# A nanobody against a protein tyrosine phosphatase

The target is a protein tyrosine phosphatase, or possibly one domain of it.

Target sequence: MIKILFICHGNICRSPMAEFVLKDMVKTKNIQDQFFIASAATSTEEIGNPVHYGTRDKLAHYGISVAGKTAVRMKKQDYEAYDYLIGMDSANIRNMLRITGGDPSHKIYKLLEFAGSARDIADPWYTGNFDATYEDIVEGCEALLQGLQSTPPSPCKTKKPDEKEKKLPHSKSKN

Starting nanobody (both chains are numbered sequentially): DVQLVESGGGLVQPGGSLRLSCAASESIDDSFTMAWYRQGPGEQRELVAVIYSEDIIDYADSVKGRFTISRDNAKNMVYLLMSNLRPEDTAVYYCNRGPFGPWGQGTQVTVSS

Here is the predicted structure of the unmutated complex.
């Protein structure tokens, strides 16, 4: 099982869009059982709020529901819980490193790096352009999934002596 | 598509210094994440240093204060300056771009008296 956490500033526009786009992609391929996909924020500003209507409406156009998702904060323990921690822009990377205290297993990336680009994905909260953000997120998610299916990703692994059966930290958030 | 070639390895005494170079066949501008890894005898490959976009940098704890990663975008080069070398730094060093490769062939660093 590959565990993926998408991160943006507020967890209402970009990272929920990426979460549900990738969830839809793996479901369409009937490989959803191989993945655990979630999203979180680097800030506290939107915690508890639903997905932004611009993201919700954009995804609804493609038959993708975001019902039940609320914004949650990324936590330090997420570094050990996930295989990939994927931000949308360079500010997300900087803030993720601050939260985790480093990246010794090299799990932290910007989404478009998987597509061979280091461009930032613009925050549609400020641009108003959910179409452009969607196109970038689809490009990144397609490349991420293609790479995960073709190439072993992890250069640094640690074996855990005991696997806990409890749910992951960001399966759902209240507050 | 991108080819990476490491160089600058060699035999050095403990306490010595080396500068490793990674030459890229295509642009590796400051927007790409570049990293150095190493693999010692019988060990798994481990991260040594990473330089993210906007020159955000992180180091493995074992090399903090002794190693410095940098890049020269005009020359498509990434460097690893290694100082105060120890026998446990003996490894093949690899540079890498992106989460799925490519990888270079590596350059051997041997720290021995």
């Amino acid at each position: 099982m590959i565990k993926i956490l998408f991160i943006c500033h507020g967890n209402i526009c970009r990272s929920p869009m990426a979460e549900f786009v990738l969830k839809d992609m793996v479901k369409t391929k009937n490989i959803q059982d191989q993945f655990f996909i979630a999203s979180a924020a680097t800030s506290t500003e939107e915690i508890g709020n639903p997905v932004h209507y611009g993201t919700r409406d954009k995804l609804a156009h493609y038959g993708i529901s975001v019902a039940g998702k609320t914004a949650v904060r990324m936590k330090k323990q997420d570094y050990e819980a996930y295989d990939y921690l994927i931000g949308m822009d360079s500010a997300n990377i900087r803030n993720m490193l601050r939260i985790t205290g480093g990246d010794p297993s090299h799990k932290i990336y910007k989404l478009l790096e998987f597509a061979g680009s280091a461009r930032d994905i613009a925050d549609p909260w400020y641009t108003g352009n959910f179409d452009a953000t969607y196109e970038d997120i689809v490009e990144g998610c397609e490349a991420l999934l293609q790479g995960l299916q073709s190439t072993p990703p992890s250069p640094c692994k640690t074996k855990k002596p005991d696997e806990k059966e409890k749910k992951l930290p960001h399966s759902k958030s209240k507050n | 598509d991108v080819q990476l070639v490491e160089s600058g390895g060699g035999l050095v005494q403990p306490g010595g210094s080396l500068r490793l170079s990674c030459a890229a066949s295509e642009s590796i501008d400051d927007s790409f994440t570049m990293a150095w890894y190493r693999q010692g005898p019988g060990e798994q490959r481990e991260l040594v240093a990473v330089i993210y976009s906007e020159d955000i940098i992180d180091y493995a704890d074992s090399v903090k204060g002794r190693f410095t990663i940098s890049r020269d975008n005009a020359k498509n080069m990434v460097y690893l300056l290694m100082s105060n070398l120890r026998p446990e730094d003996t490894a093949v060093y690899y540079c890498n771009r992106g989460p799925f490769g490519p990888w270079g062939q590596g350059t051997q660093v041997t720290v021995s008296s």

Every structure and binding effect described here is inferred by computation rather than observed.

## The CDR3 and CDR2 contacts

How do A to Q at position 35 and F to S at position 100 alter the way the binder recognises the target?

Result: Predicted recognition worsens sharply, and the starting design remains the incumbent, the best design so far. The binder's F100 lies against the target's F114, G147, L148 and T151, while A35 only grazes the target's H106. The variant cannot be placed reliably. Serine probably leaves a greasy patch uncovered, though the larger glutamine could also be responsible.

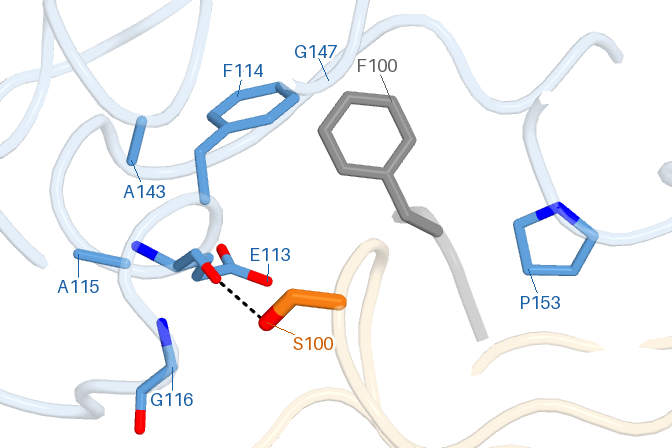
F to S at position 100 near the target's F114 and G147, with the old side chain gray, the new one orange and target residues blue. Throughout, dashed lines are the polar contacts of just the one model drawn; some don't hold up in repeat predictions, and the text doesn't count them.

Assume D to Y at position 58 were introduced. Is binding predicted to drop?

Result: No, it is predicted to rise, and this variant becomes the incumbent. Aspartate touches the target's G102 and hydrogen bonds to the backbone of D103. Tyrosine gives up that bond but lies along G102, D103 and P104. A broad, neutral ring plausibly suits this loop better than a negative charge beside D103. The binder's T33 also gains a backbone hydrogen bond to the target's E113.

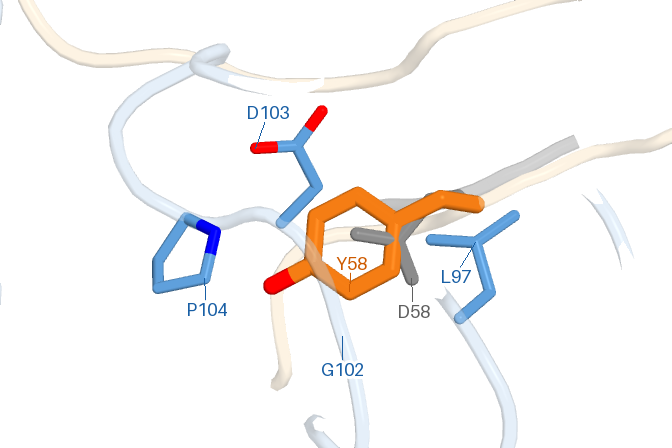
D to Y at position 58, with the target's L97, G102, D103 and P104.

Would D to E at position 29 and S to T at position 53 strengthen the binder's modelled grip?

Result: Yes, predicted binding strengthens, and both mutations join Y58 in the incumbent. Threonine keeps serine's hydrogen bond to the target's S90 and adds both hydrogen bonding and packing with K110. D29 skims the target's A118, and E29 finds no lasting partner. The contacts point toward threonine, with its extra methyl group, but neither mutation is tested alone.

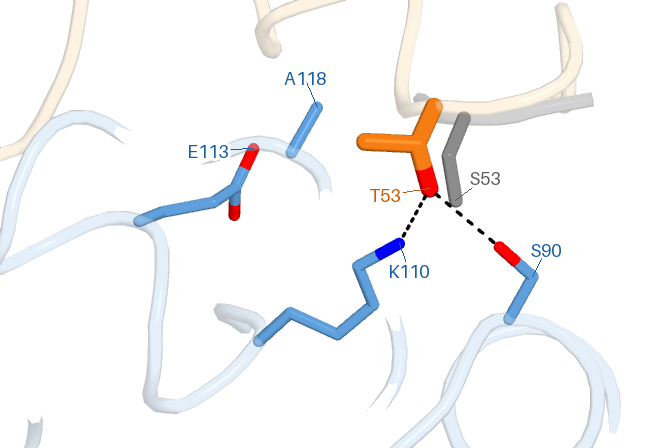
S to T at position 53, with the target's S90, K110, E113 and A118.

Do Y to L at position 52 and I to D at position 56 reduce the binder's predicted affinity?

Result: Yes, it falls steeply, and the incumbent stays. The binder's Y52 rests on the target's I93, L97 and I108 and hydrogen bonds to D103, while I56 leans on I93 and R94. No trustworthy complex emerges for the variant. Leucine cannot supply the hydrogen bond, and aspartate brings a charge next to nonpolar I93, so either could hurt.

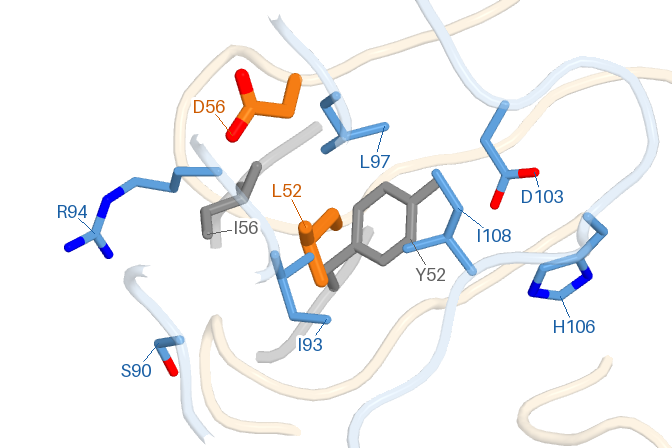
Y to L at position 52 and I to D at position 56, near the target's I93, R94, L97 and D103.

## The CDR1 edge and its neighbours

How does D to L at position 30 alter recognition of the target?

Result: Predicted recognition is essentially unchanged, so the incumbent is kept. Aspartate only brushes the target's A118, and leucine makes no persistent contact. The binder's T53 now touches A118, without evident benefit. A hydrophobic side chain presumably gains little where it has nothing to cover.

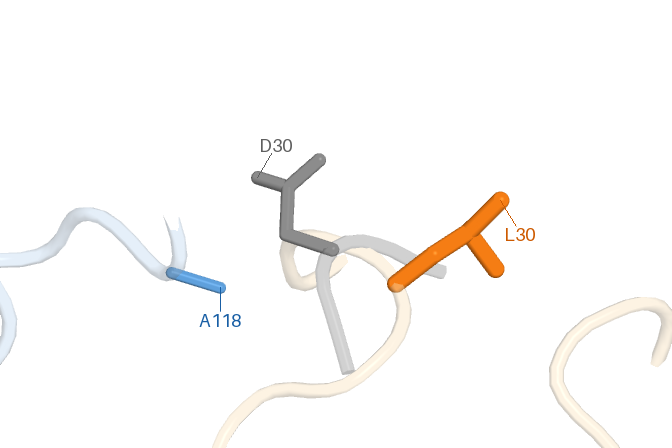
D to L at position 30, with the target's A118.

Assume D to M at position 30 were introduced instead. Is binding predicted to drop?

Result: No, it is predicted to stay about level, and D30 is retained. Flexible methionine also fails to settle on the target, and the binder's T53 again reaches the target's A118. Together, these variants suggest that this side chain lies outside the working interface.

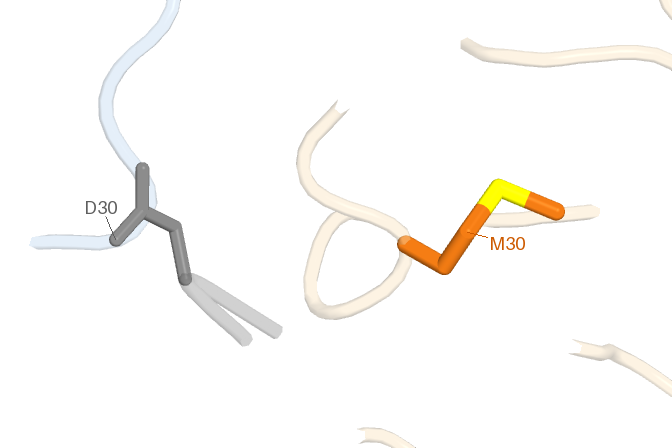
D to M at position 30, with the old binder laid onto the new pose and no target residue close enough to draw.

Would S to I at position 31, F to W at position 32 and Y to K at position 52 strengthen the modelled grip?

Result: No, the predicted grip weakens, and the incumbent stands. Isoleucine loses serine's faint contact with the target's A118. Tryptophan leaves phenylalanine's place on G116 and S117 for I93, K110, E113 and A118. Lysine touches I93 and bonds to the I108 backbone, but lacks tyrosine's contacts with L97 and D103.

Elsewhere, the binder's T33 loses its backbone bond to the target's E113, and T53 loses its bond to S90 and its packing against K110. The new contacts apparently fail to repay these losses.

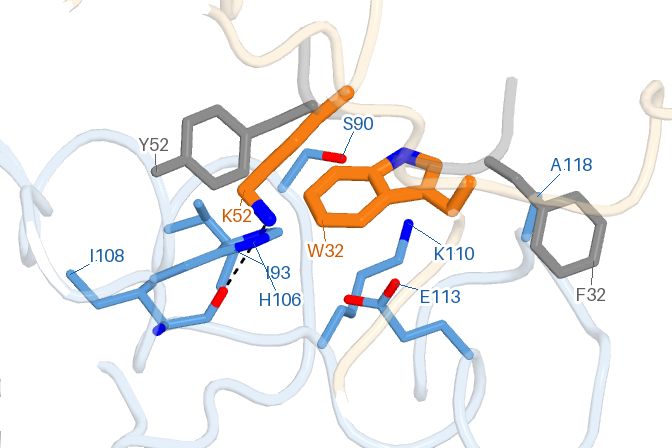
F to W at position 32 and Y to K at position 52, near the target's I93, I108, K110 and E113.

Do F to R at position 32, I to D at position 56 and F to G at position 100 reduce predicted affinity?

Result: Yes, drastically, and none is kept. The modelling yields no dependable arrangement. Charges replace the nonpolar groups facing the target's G116 and S117 and its I93 and R94, while glycine removes the ring covering F114 and L148. The damage cannot be assigned to any one mutation.

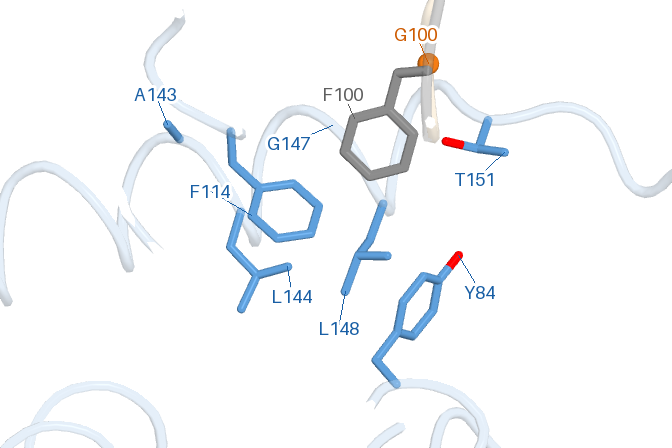
F to G at position 100, near the target's F114, L144, G147, L148 and T151.

## Around the target's I93 and K110

How does Y to P at position 52 alter recognition of the target?

Result: Predicted recognition worsens severely, and the incumbent holds. The variant has no credible placement, and here a single mutation is responsible. Proline can neither span the target's I93, L97 and I108 nor bond to D103 as tyrosine does, and it may distort the binder's backbone too. The setbacks with leucine and lysine, though mixed with other mutations, also fit a need for tyrosine.

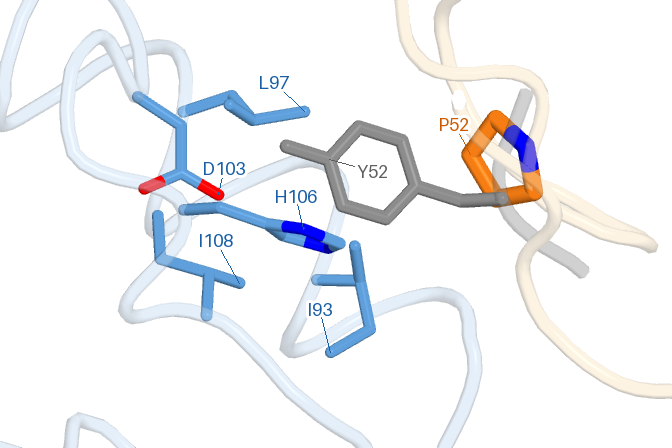
Y to P at position 52, with the variant laid onto the earlier design's pose near the target's I93, L97, D103 and I108.

Assume I to L at position 56 were introduced. Is binding predicted to drop?

Result: No, it is expected to hold roughly level, and I56 stays. Leucine meets the same target residues, I93 and R94. Nonpolar bulk seems to matter more than exact branching, consistent with the poor showing of both variants carrying aspartate here.

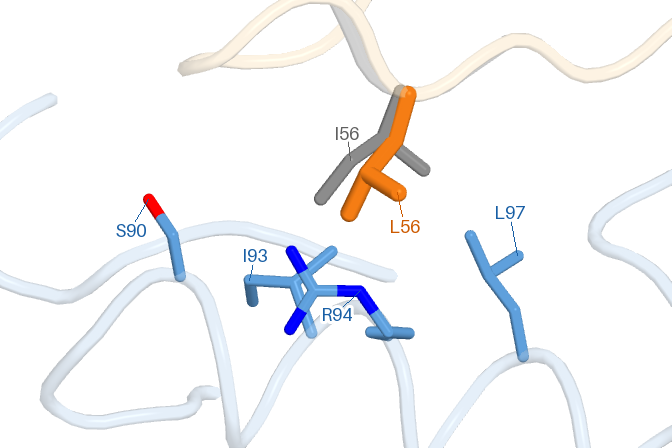
I to L at position 56, with the target's S90, I93, R94 and L97.

Would F to N at position 32, T to A at position 53 and G to D at position 98 strengthen the modelled grip?

Result: No, predicted binding weakens, leaving the incumbent in place. Asparagine only skims the target's G116, S117 and A118. Alanine has no hydroxyl, so threonine's bonds to S90 and K110 disappear. Aspartate loses glycine's slight touch on the target's Y109, and the binder's T33 loses its backbone bond to E113. Several losses probably add up.

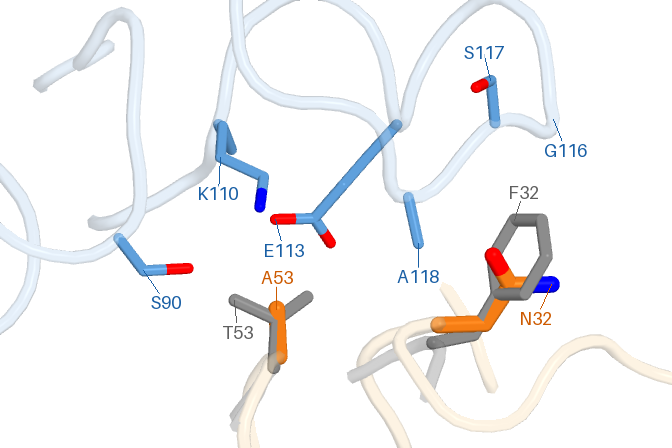
F to N at position 32 and T to A at position 53, near the target's S90, K110, G116 and S117.

## The target's G102 to P104 loop

Do S to A at position 31, Y to N at position 58 and P to V at position 99 reduce predicted affinity?

Result: Yes, it decreases, and the incumbent is unchanged. Alanine, like serine, grazes the target's A118. Asparagine reaches L97 and bonds to the D103 backbone, but gives up tyrosine's contact with P104. Valine keeps proline's partners, Y109 and F114, and adds E113.

The binder's CDR1 also rearranges. D30 forms a backbone bond with the target's A118, F32 moves from G116 and S117 to I93 and K110, and T33 loses its backbone bond to E113. New contacts evidently do not guarantee a better design.

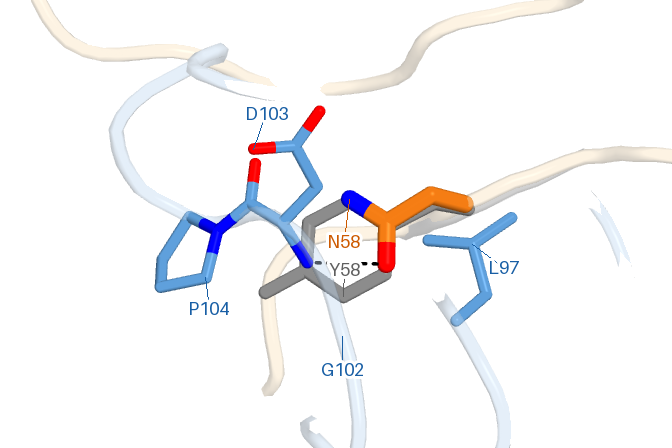
Y to N at position 58, with the target's L97, G102, D103 and P104.

How do S to G at position 31, Y to T at position 58 and F to L at position 100 alter recognition?

Result: Predicted recognition worsens, and the variant is dropped. The binder shifts on the target, with position 31 still just brushing A118. Threonine touches L97 in place of the G102 to P104 loop. Leucine keeps F114 and G147 but misses L148 and T151. Both smaller side chains seem to cover less than the rings they replace.

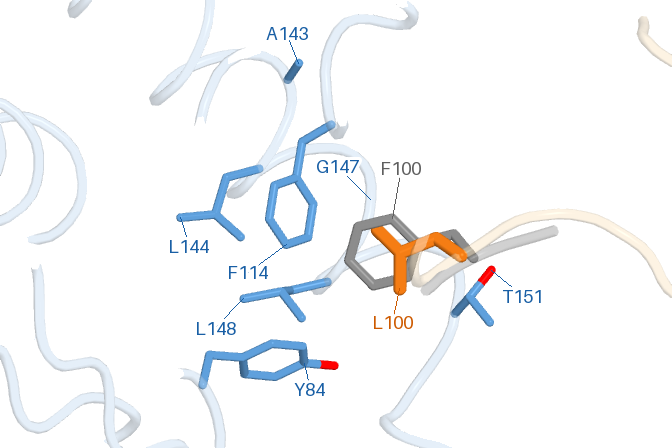
F to L at position 100, near the target's F114, G147, L148 and T151.

Assume F to L at position 32, T to I at position 33 and Y to R at position 58 were introduced. Is binding predicted to drop?

Result: Yes, a large drop is predicted, and the incumbent remains. No convincing complex forms. Isoleucine lacks the hydroxyl that threonine offers the target's E113, arginine replaces the ring lying along G102 to P104, and leucine alters the group facing G116 and S117. Their separate effects are unresolved.

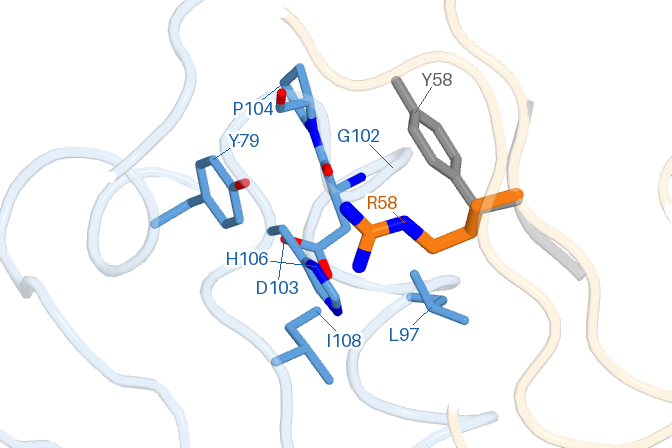
Y to R at position 58, with the variant laid onto the earlier design's pose near the target's G102, D103 and P104.

Would T to S at position 53 and Y to S at position 58 strengthen the modelled grip?

Result: No, the predicted grip weakens, so neither is kept. S53 has no stable hold on the target's S90 or K110, and S58 scarcely reaches G102 and D103. The binder's D55 gains a salt bridge to the target's R94, but E54 slips off S90 and I56 off I93. Smaller side chains appear to loosen CDR2 despite the new charge pair.

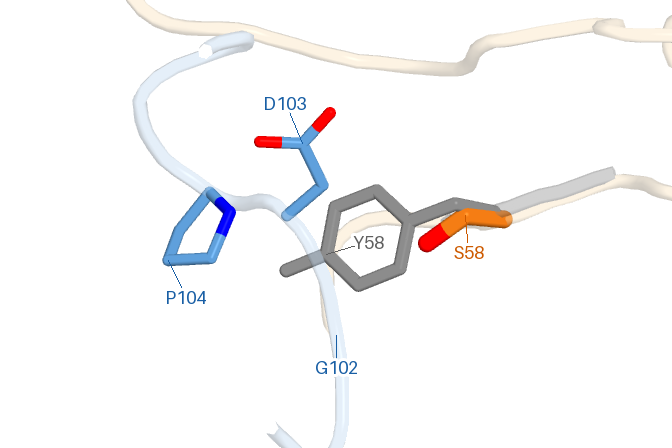
Y to S at position 58, with the target's G102, D103 and P104.

## Beside the target's A118 and S90

Do S to G at position 31, F to L at position 32 and E to G at position 54 reduce predicted affinity?

Result: No, predicted affinity increases, and this variant becomes the incumbent. G31 still only grazes the target's A118. Leucine keeps phenylalanine's contacts with G116 and S117 and adds E113 and A118, while the binder's T53 also reaches A118. G54 gives up most of glutamate's contact with S90, but removes a negative charge close to the target's D120.

Better fit and relieved repulsion are both plausible, and neither is isolated. G31 and L32 each appeared in a poorer variant, so a combination's outcome need not describe its members.

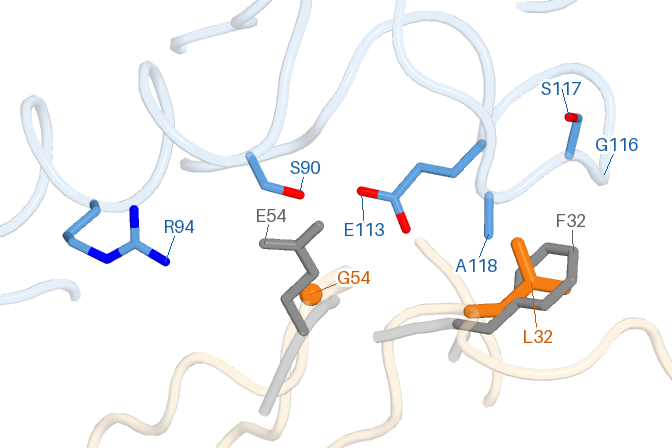
F to L at position 32 and E to G at position 54, near the target's S90, E113, G116, S117 and A118.

## What the target wants

The best design overall carries E29, G31, L32, T53, G54 and Y58. It is predicted to bind far better than the start, with a confidently modelled interface.

Its sequence: DVQLVESGGGLVQPGGSLRLSCAASESIEDGLTMAWYRQGPGEQRELVAVIYTGDIIYYADSVKGRFTISRDNAKNMVYLLMSNLRPEDTAVYYCNRGPFGPWGQGTQVTVSS

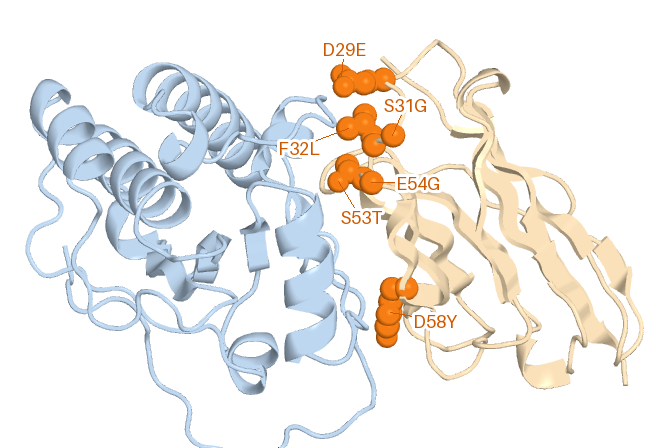
The whole final complex, with the target pale blue, the binder pale orange and side chains that differ from the start as orange spheres.

The predictions favor aromatic rings at three binder positions. Y52 covers the target's I93, L97 and I108 while bonding to D103, Y58 lies along G102 to P104, and F100 covers F114, L144, G147, L148 and T151. The evidence is most direct at 52 and 58, since position 100 changes only alongside others.

Between these anchors, the models favor threonine at 33 and 53 for hydrogen bonds to the target's E113 and K110. Leucine fits at 32, and either isoleucine or leucine at 56. The binder's P99 rests on the target's Y109 and F114, and framework residues Y37 and L47, never varied, meet H106. E29 ends up bonding to the target's A118 backbone, while position 30 seems indifferent to the substitutions tried.

The predictions argue against shrinking the aromatic anchors, removing the threonine hydroxyls or placing aspartate at 56. More tentatively, they disfavor a negative charge at 54, near the target's D120.